# Side-chain changes in a minibinder for the transcriptional activator Mta

The target is the HTH-type transcriptional activator Mta from Bacillota.

Target sequence: MGMKVKEVAELIGVSIQTLHHYDQIGLLTPQETTDSGYRLYSEENLEQLQQILFFKELDFSLKEIKEIINSPSFNRREALLLQKKMLIEKRNRVDKMIETIDR

Starting binder sequence: SDEKKEIIRQIMAVMGRVAELEMKIAMNPDEELPEEKRELRLLRKLLKQLFRMLFLGDPGEDPDLTEEDEAEMQRFLARLMQ

This is the structural model for those sequences.
Amino acid sequence: MGMKVKEVAELIGVSIQTLHHYDQIGLLTPQETTDSGYRLYSEENLEQLQQILFFKELDFSLKEIKEIINSPSFNRREALLLQKKMLIEKRNRVDKMIETIDR
Amino acid sequence: SDEKKEIIRQIMAVMGRVAELEMKIAMNPDEELPEEKRELRLLRKLLKQLFRMLFLGDPGEDPDLTEEDEAEMQRFLARLMQ
Repeated sequence: MGMKVKEVAELIGVSIQTLHHYDQIGLLTPQETTDSGYRLYSEENLEQLQQILFFKELDFSLKEIKEIINSPSFNRREALLLQKKMLIEKRNRVDKMIETIDR
Repeated sequence: SDEKKEIIRQIMAVMGRVAELEMKIAMNPDEELPEEKRELRLLRKLLKQLFRMLFLGDPGEDPDLTEEDEAEMQRFLARLMQ
């Protein structure tokens, strides 16, 4: 069910230190901590991590990201769909540039 | 809401242009491209304002932006929305 911090770091491409920091400041709290003290990240945690990284790419500070994600008006699905549309747009532009090179 | 839908349309337009400029600069590493880099810098700031409007209801403040920069950002947006 949940993933350990090392697995998340490898999958997403962030450091374990980054994940510990996000936990410390309350930006990304793992769903569960085992009796042994291991953090277990849920699928919902991974989606939130992806959103955090998206906003960081847009030059938001961690404080601003926490404010946005915790806002009553924040809609996780809307944000994810918007991110998807942006990635598709970037992909289409890359595809067009590659096509120009081939021709 | 209609207001949120309009902000989303604006975000999509700006992101499209940002992606275009990013790729142009990346594919021409030996070119200075000062106009493109300036537009990209301003559009990234505009994009942040739009996301803040969408999720927080305020555009925020950026002490590095002059009133002329803000006006130019709005002109870029208007052209993209045509």

None of these binders has been made or tested, so every structure and every effect on binding is a computed prediction.

## Round 1: F55W

Binder F55, in helix 2, lies against the target's own F55 and its I68, F74 and A79, while its backbone hydrogen-bonds to target S71 and S73. Here is what F55W is predicted to do to this binder: it leaves affinity about unchanged.

Tryptophan keeps the hydrophobic neighbours and reaches target L82, but gives up the bond to S73. Binder I11 also loses target L82, and binder F51 loses target F55. The larger ring appears to trade old contacts for new, and the starting design is retained.

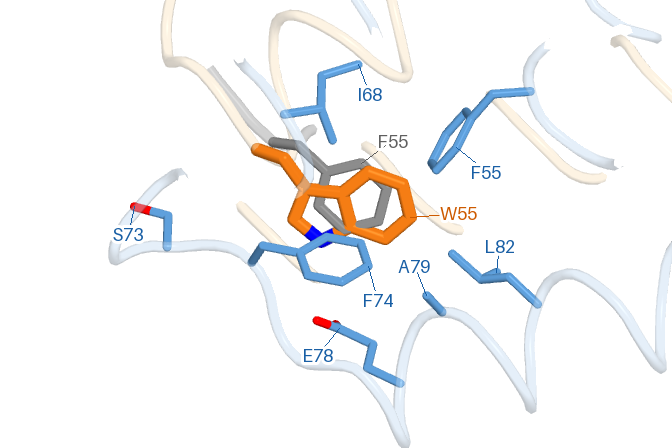
F55W, with the old side chain in gray, the new one in orange, and target residues including F55, I68, F74 and L82 in blue. Dashes in these pictures mark polar contacts in a single prediction; the text goes by what most predictions agree on, which may be fewer bonds.

## Round 2: F55D

F55D replaces the same binder ring, surrounded by nonpolar target side chains, with a short carboxylate. What this mutation does to predicted binding is weaken it.

Aspartate still meets target I68 and F74 and keeps the backbone bond to S71, but loses target F55, A79 and S73. It probably underfills the site, and a charge is costly to remove from water. Phenylalanine stays.

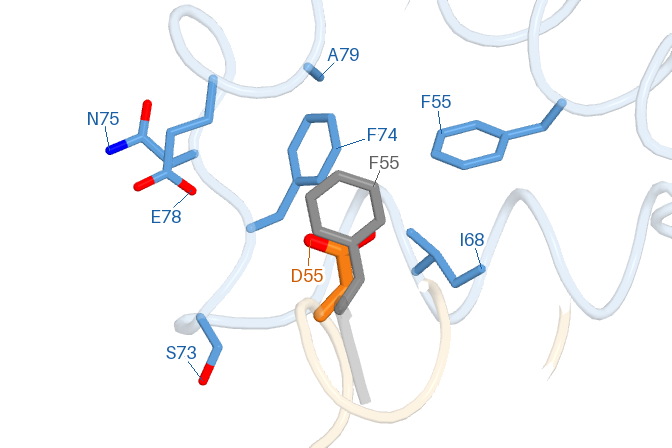
F55D among target F55, I68, S73, F74 and A79.

## Round 3: L56P

Binder L56, the next residue in helix 2, rests against target E67 and I68. For the L56P variant, predicted affinity falls far below that of the best design so far.

Proline touches target S71 instead, and the backbone of binder F55 loses its hydrogen bonds to target S71 and S73. Proline has no amide hydrogen and restricts the main chain, so it likely distorts this part of the helix as well as removing leucine's contacts. The mutation is discarded.

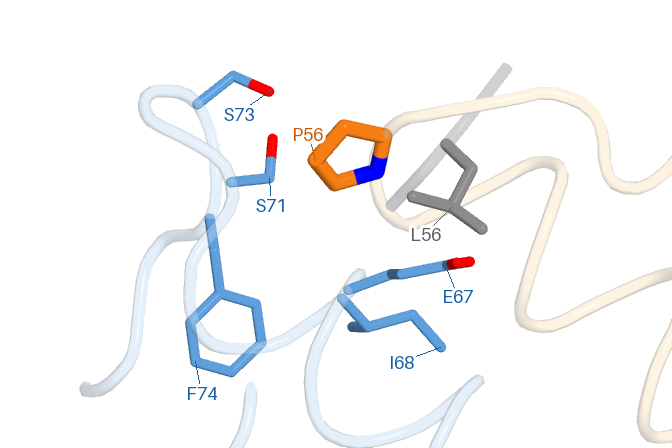
L56P beside target E67, I68, S71 and S73.

## Round 4: K48R

Binder K48, in helix 2, hydrogen-bonds to the backbone of target D59, lies along F60 and forms a salt bridge with E64. For this binder, K48R is predicted to hinder binding.

Arginine preserves the D59 and F60 contacts but loses the salt bridge. The charge is the same, so the likely problem is where the longer side chain places it in this model. Lysine stays.

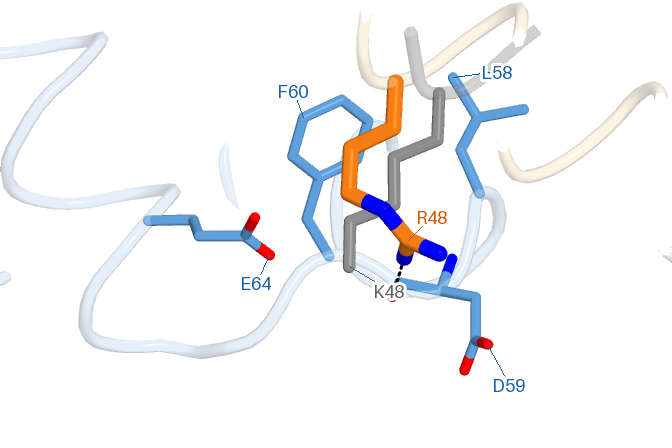
K48R with target L58, D59, F60 and E64.

## Round 5: L56H

L56H puts a polar ring where the binder's leucine meets target E67 and I68. If it is introduced, binding is expected to weaken.

Histidine keeps E67 but loses I68, and a new contact between binder F55 and target E78 does not make up the difference. This suggests that nonpolar contact with I68 is an important part of leucine's contribution. The mutation is not kept.

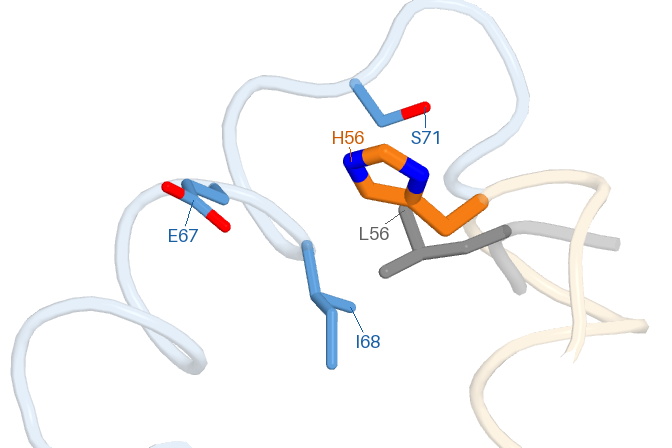
L56H next to target E67, I68 and S71.

## Round 6: M27Y

Binder M27, in helix 1, touches target M97. Were the binder to take on M27Y, the predicted result would be essentially no change in binding.

Tyrosine lies against the same methionine and finds no new partner. Either side chain seems able to cover this patch, and the starting design remains the best so far.

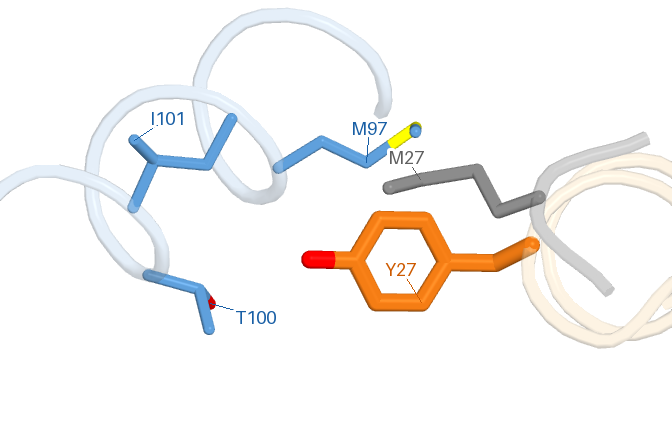
M27Y near target M97, T100 and I101.

## Round 7: E20D

Binder E20, in helix 1, only grazes target R93. E20D shortens it by a methylene group and keeps computed affinity about where it was.

Aspartate does form a salt bridge with R93. Such a pairing may earn little because both charges give up favorable interactions with water to make it. The mutation is not carried forward.

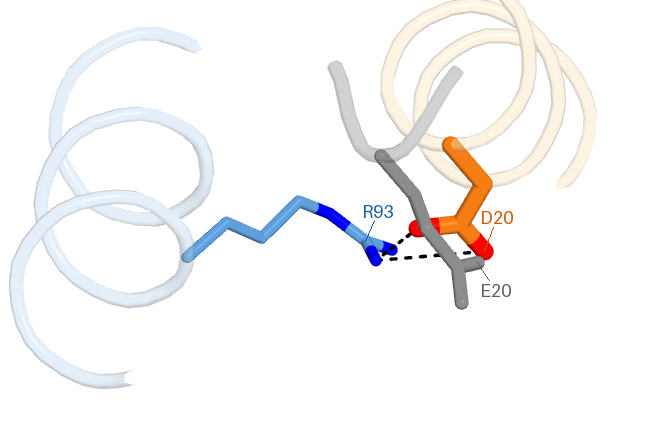
E20D and target R93.

## Round 8: K48W

K48W substitutes a bulky, neutral ring for the binder lysine that contacts target D59, F60 and E64. Its effect on modelled binding is to weaken it greatly.

Tryptophan lies against F60 and E64 and hydrogen-bonds to the latter, but the salt bridge and the bond to the D59 backbone disappear. Binder L47 also loses target L58. Lost charge and added bulk probably act together at this acidic patch, and lysine is retained.

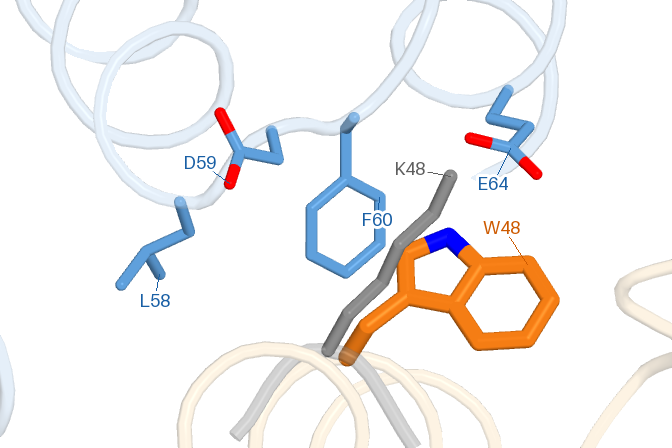
K48W with target L58, D59, F60 and E64.

## Round 9: A19D

Binder A19, in helix 1, sets its methyl group against target K90. For the A19D variant, predicted affinity rises relative to the best design so far.

Aspartate contacts both K90 and R93 on the target and forms a salt bridge with R93. Elsewhere, binder R44 pairs with target D59 and binder M12 reaches target E89, while binder I11 loses target L82. An acid plausibly suits this basic patch, although the other shifts may contribute. A19D is carried forward.

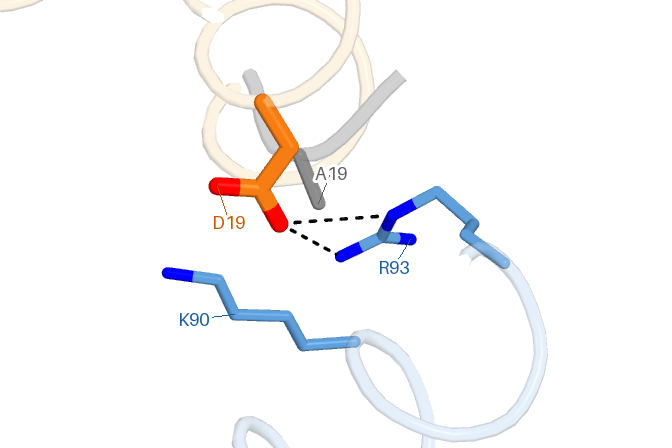
A19D beside target K90 and R93.

## Round 10: F55Y

In the A19D design, binder F55 contacts target F55, I68, F74 and A79, with a backbone hydrogen bond to S73. For this binder, F55Y helps binding in the prediction.

Tyrosine keeps target F55, I68 and F74 but loses A79, and its backbone bond goes to S71 instead. Binder F51 loses target L82. Keeping an aromatic ring probably preserves the hydrophobic fit, but these contacts do not explain the gain. The best design so far becomes A19D/F55Y.

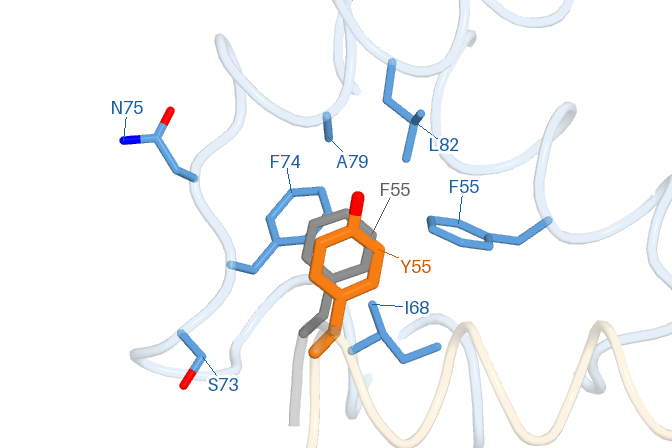
F55Y among target F55, I68, S73, F74 and A79.

## Round 11: L56G

L56G removes the binder side chain that covers target E67 and I68. If this mutation is introduced, binding is predicted to weaken.

Glycine only brushes target S71 and S73. Binder Y55 gains a backbone bond to target S73, while binder R44 loses one to the backbone of target E57. Like proline and histidine, glycine gives up I68, which supports the inference that this contact matters. Leucine stays.

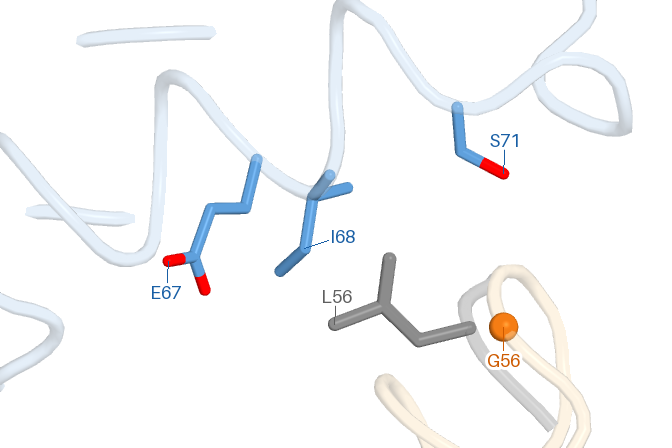
L56G next to target E67, I68 and S71.

## Round 12: D19P

Binder D19 lies against target K90 and R93 and pairs its charge with R93. Were the binder to take on D19P, the expected result would be about the same binding.

Proline touches both residues without a salt bridge. However, binder E20 now pairs with target R93, and the backbone of binder G16 hydrogen-bonds to it, while binder R44 loses its links to target E57 and D59. Engaging R93 may therefore matter more than having an acid at position 19 itself. D19 is retained.

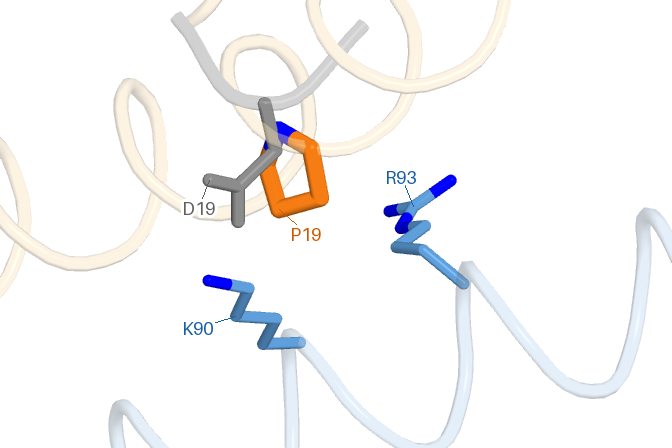
D19P beside target K90 and R93.

## Round 13: M12E

Binder M12, in helix 1, stretches across target K85, M86 and E89. Here is what M12E does in the model: it keeps affinity roughly level.

Glutamate forms a salt bridge with K85, but loses M86 and sits close to the like charge of E89. The gain and the costs seem to cancel, so methionine stays.

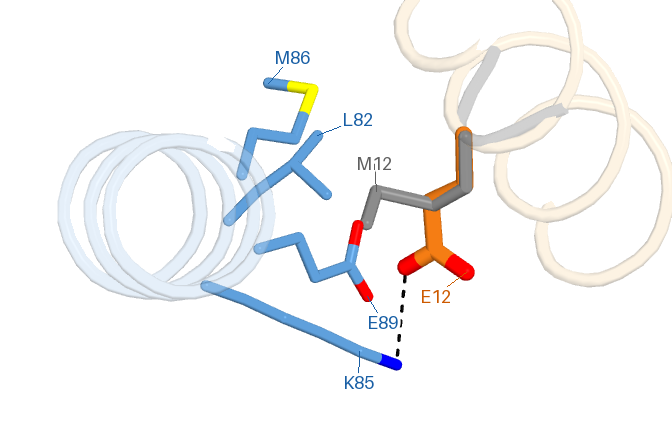
M12E with target L82, K85, M86 and E89.

## Round 14: M15S

Binder M15, in helix 1, leans on target M86, and M15S makes it small and polar. What this does to predicted binding is strengthen it.

Serine makes only glancing contact with target M86 and R93. Meanwhile, binder M23 reaches target R93 and binder F51 regains target L82. Removing bulk may let the surrounding side chains settle more closely against the target. The best design so far becomes M15S/A19D/F55Y.

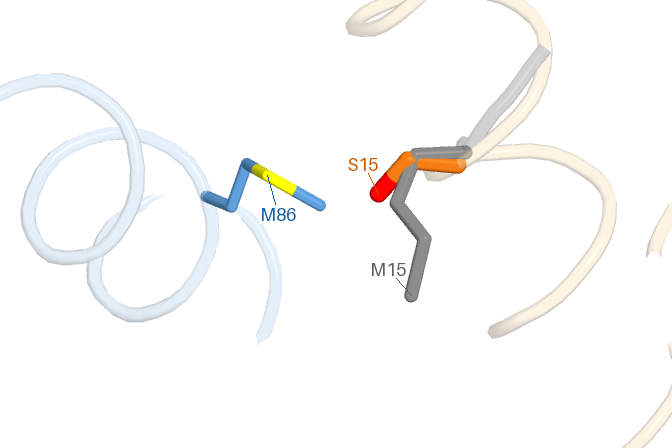
M15S and target M86.

## Round 15: R52H

Binder R52, in helix 2, lies against target F60 and forms a salt bridge with E64. For the R52H variant, computed affinity stays about level with the best design so far.

Histidine keeps F60 and loses the salt bridge. Binder M23 gains target V94, and binder R44 loses its bond to target E57. The bridge may be dispensable because binder K48 also pairs with target E64. The mutation is not adopted.

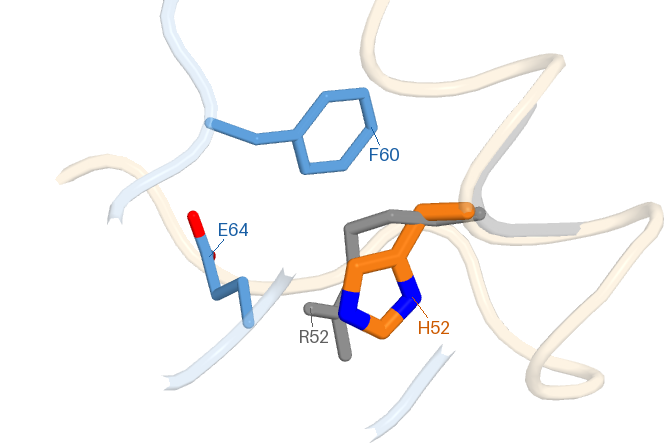
R52H beside target F60 and E64.

## Round 16: K48R

In the M15S/A19D/F55Y design, binder K48 touches target D59 and F60, hydrogen-bonds to the D59 backbone and pairs with E64. For this binder, K48R is predicted to be roughly neutral.

Arginine loses D59 but keeps F60 and the E64 salt bridge. In round 4, the same mutation keeps D59, loses the bridge and fares worse, which suggests that the bridge is the more valuable interaction. Lysine is retained.

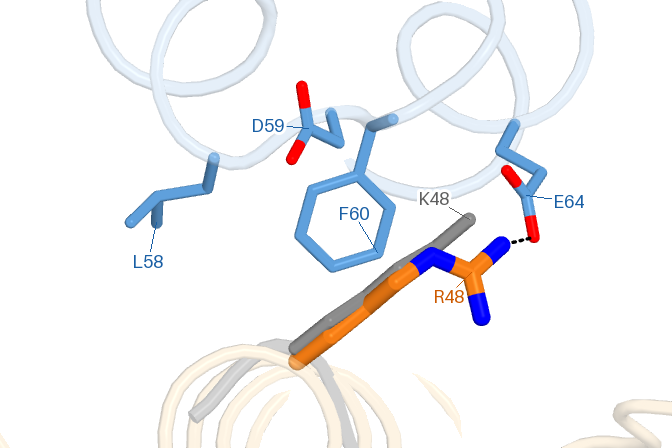
K48R in the M15S/A19D/F55Y design, with target L58, D59, F60 and E64.

## The final design

The best design overall carries M15S/A19D/F55Y. It is predicted to bind far better than the starting design, and its interface is modelled with confidence.

Final sequence: SDEKKEIIRQIMAVSGRVDELEMKIAMNPDEELPEEKRELRLLRKLLKQLFRMLYLGDPGEDPDLTEEDEAEMQRFLARLMQ

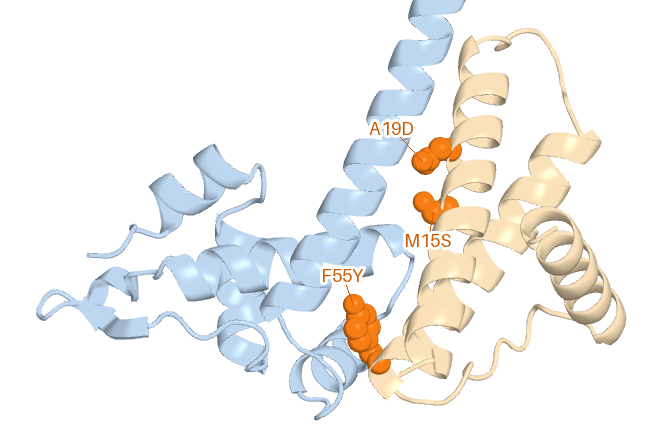
The final complex, with the target in pale blue, the binder in pale orange and the side chains changed by M15S/A19D/F55Y as orange spheres.

## What this target wants from a binder

The predictions favor a hydrophobic core on binder helix 2. Binder F51, never varied here, contacts target F54, F55, L58, F60, L82 and M86, and binder L47 also covers L58. Binder position 55 calls for an aromatic ring, with tyrosine the best of those tried and aspartate one to avoid. Position 56 favors leucine against target I68 over histidine, glycine and especially proline.

Beside this core, the predictions favor a positive side chain at binder position 48 that reaches target E64. Lysine does so more consistently than arginine, and tryptophan is strongly disfavored. The salt bridge from binder position 52 appears less important.

On binder helix 1, they favor a residue at 19 that meets both target K90 and R93, such as aspartate, and the small serine over methionine at 15. Binder positions 12, 20 and 27 tolerate the substitutions tried, but an added salt bridge at 12 or 20 is not enough to improve predicted binding.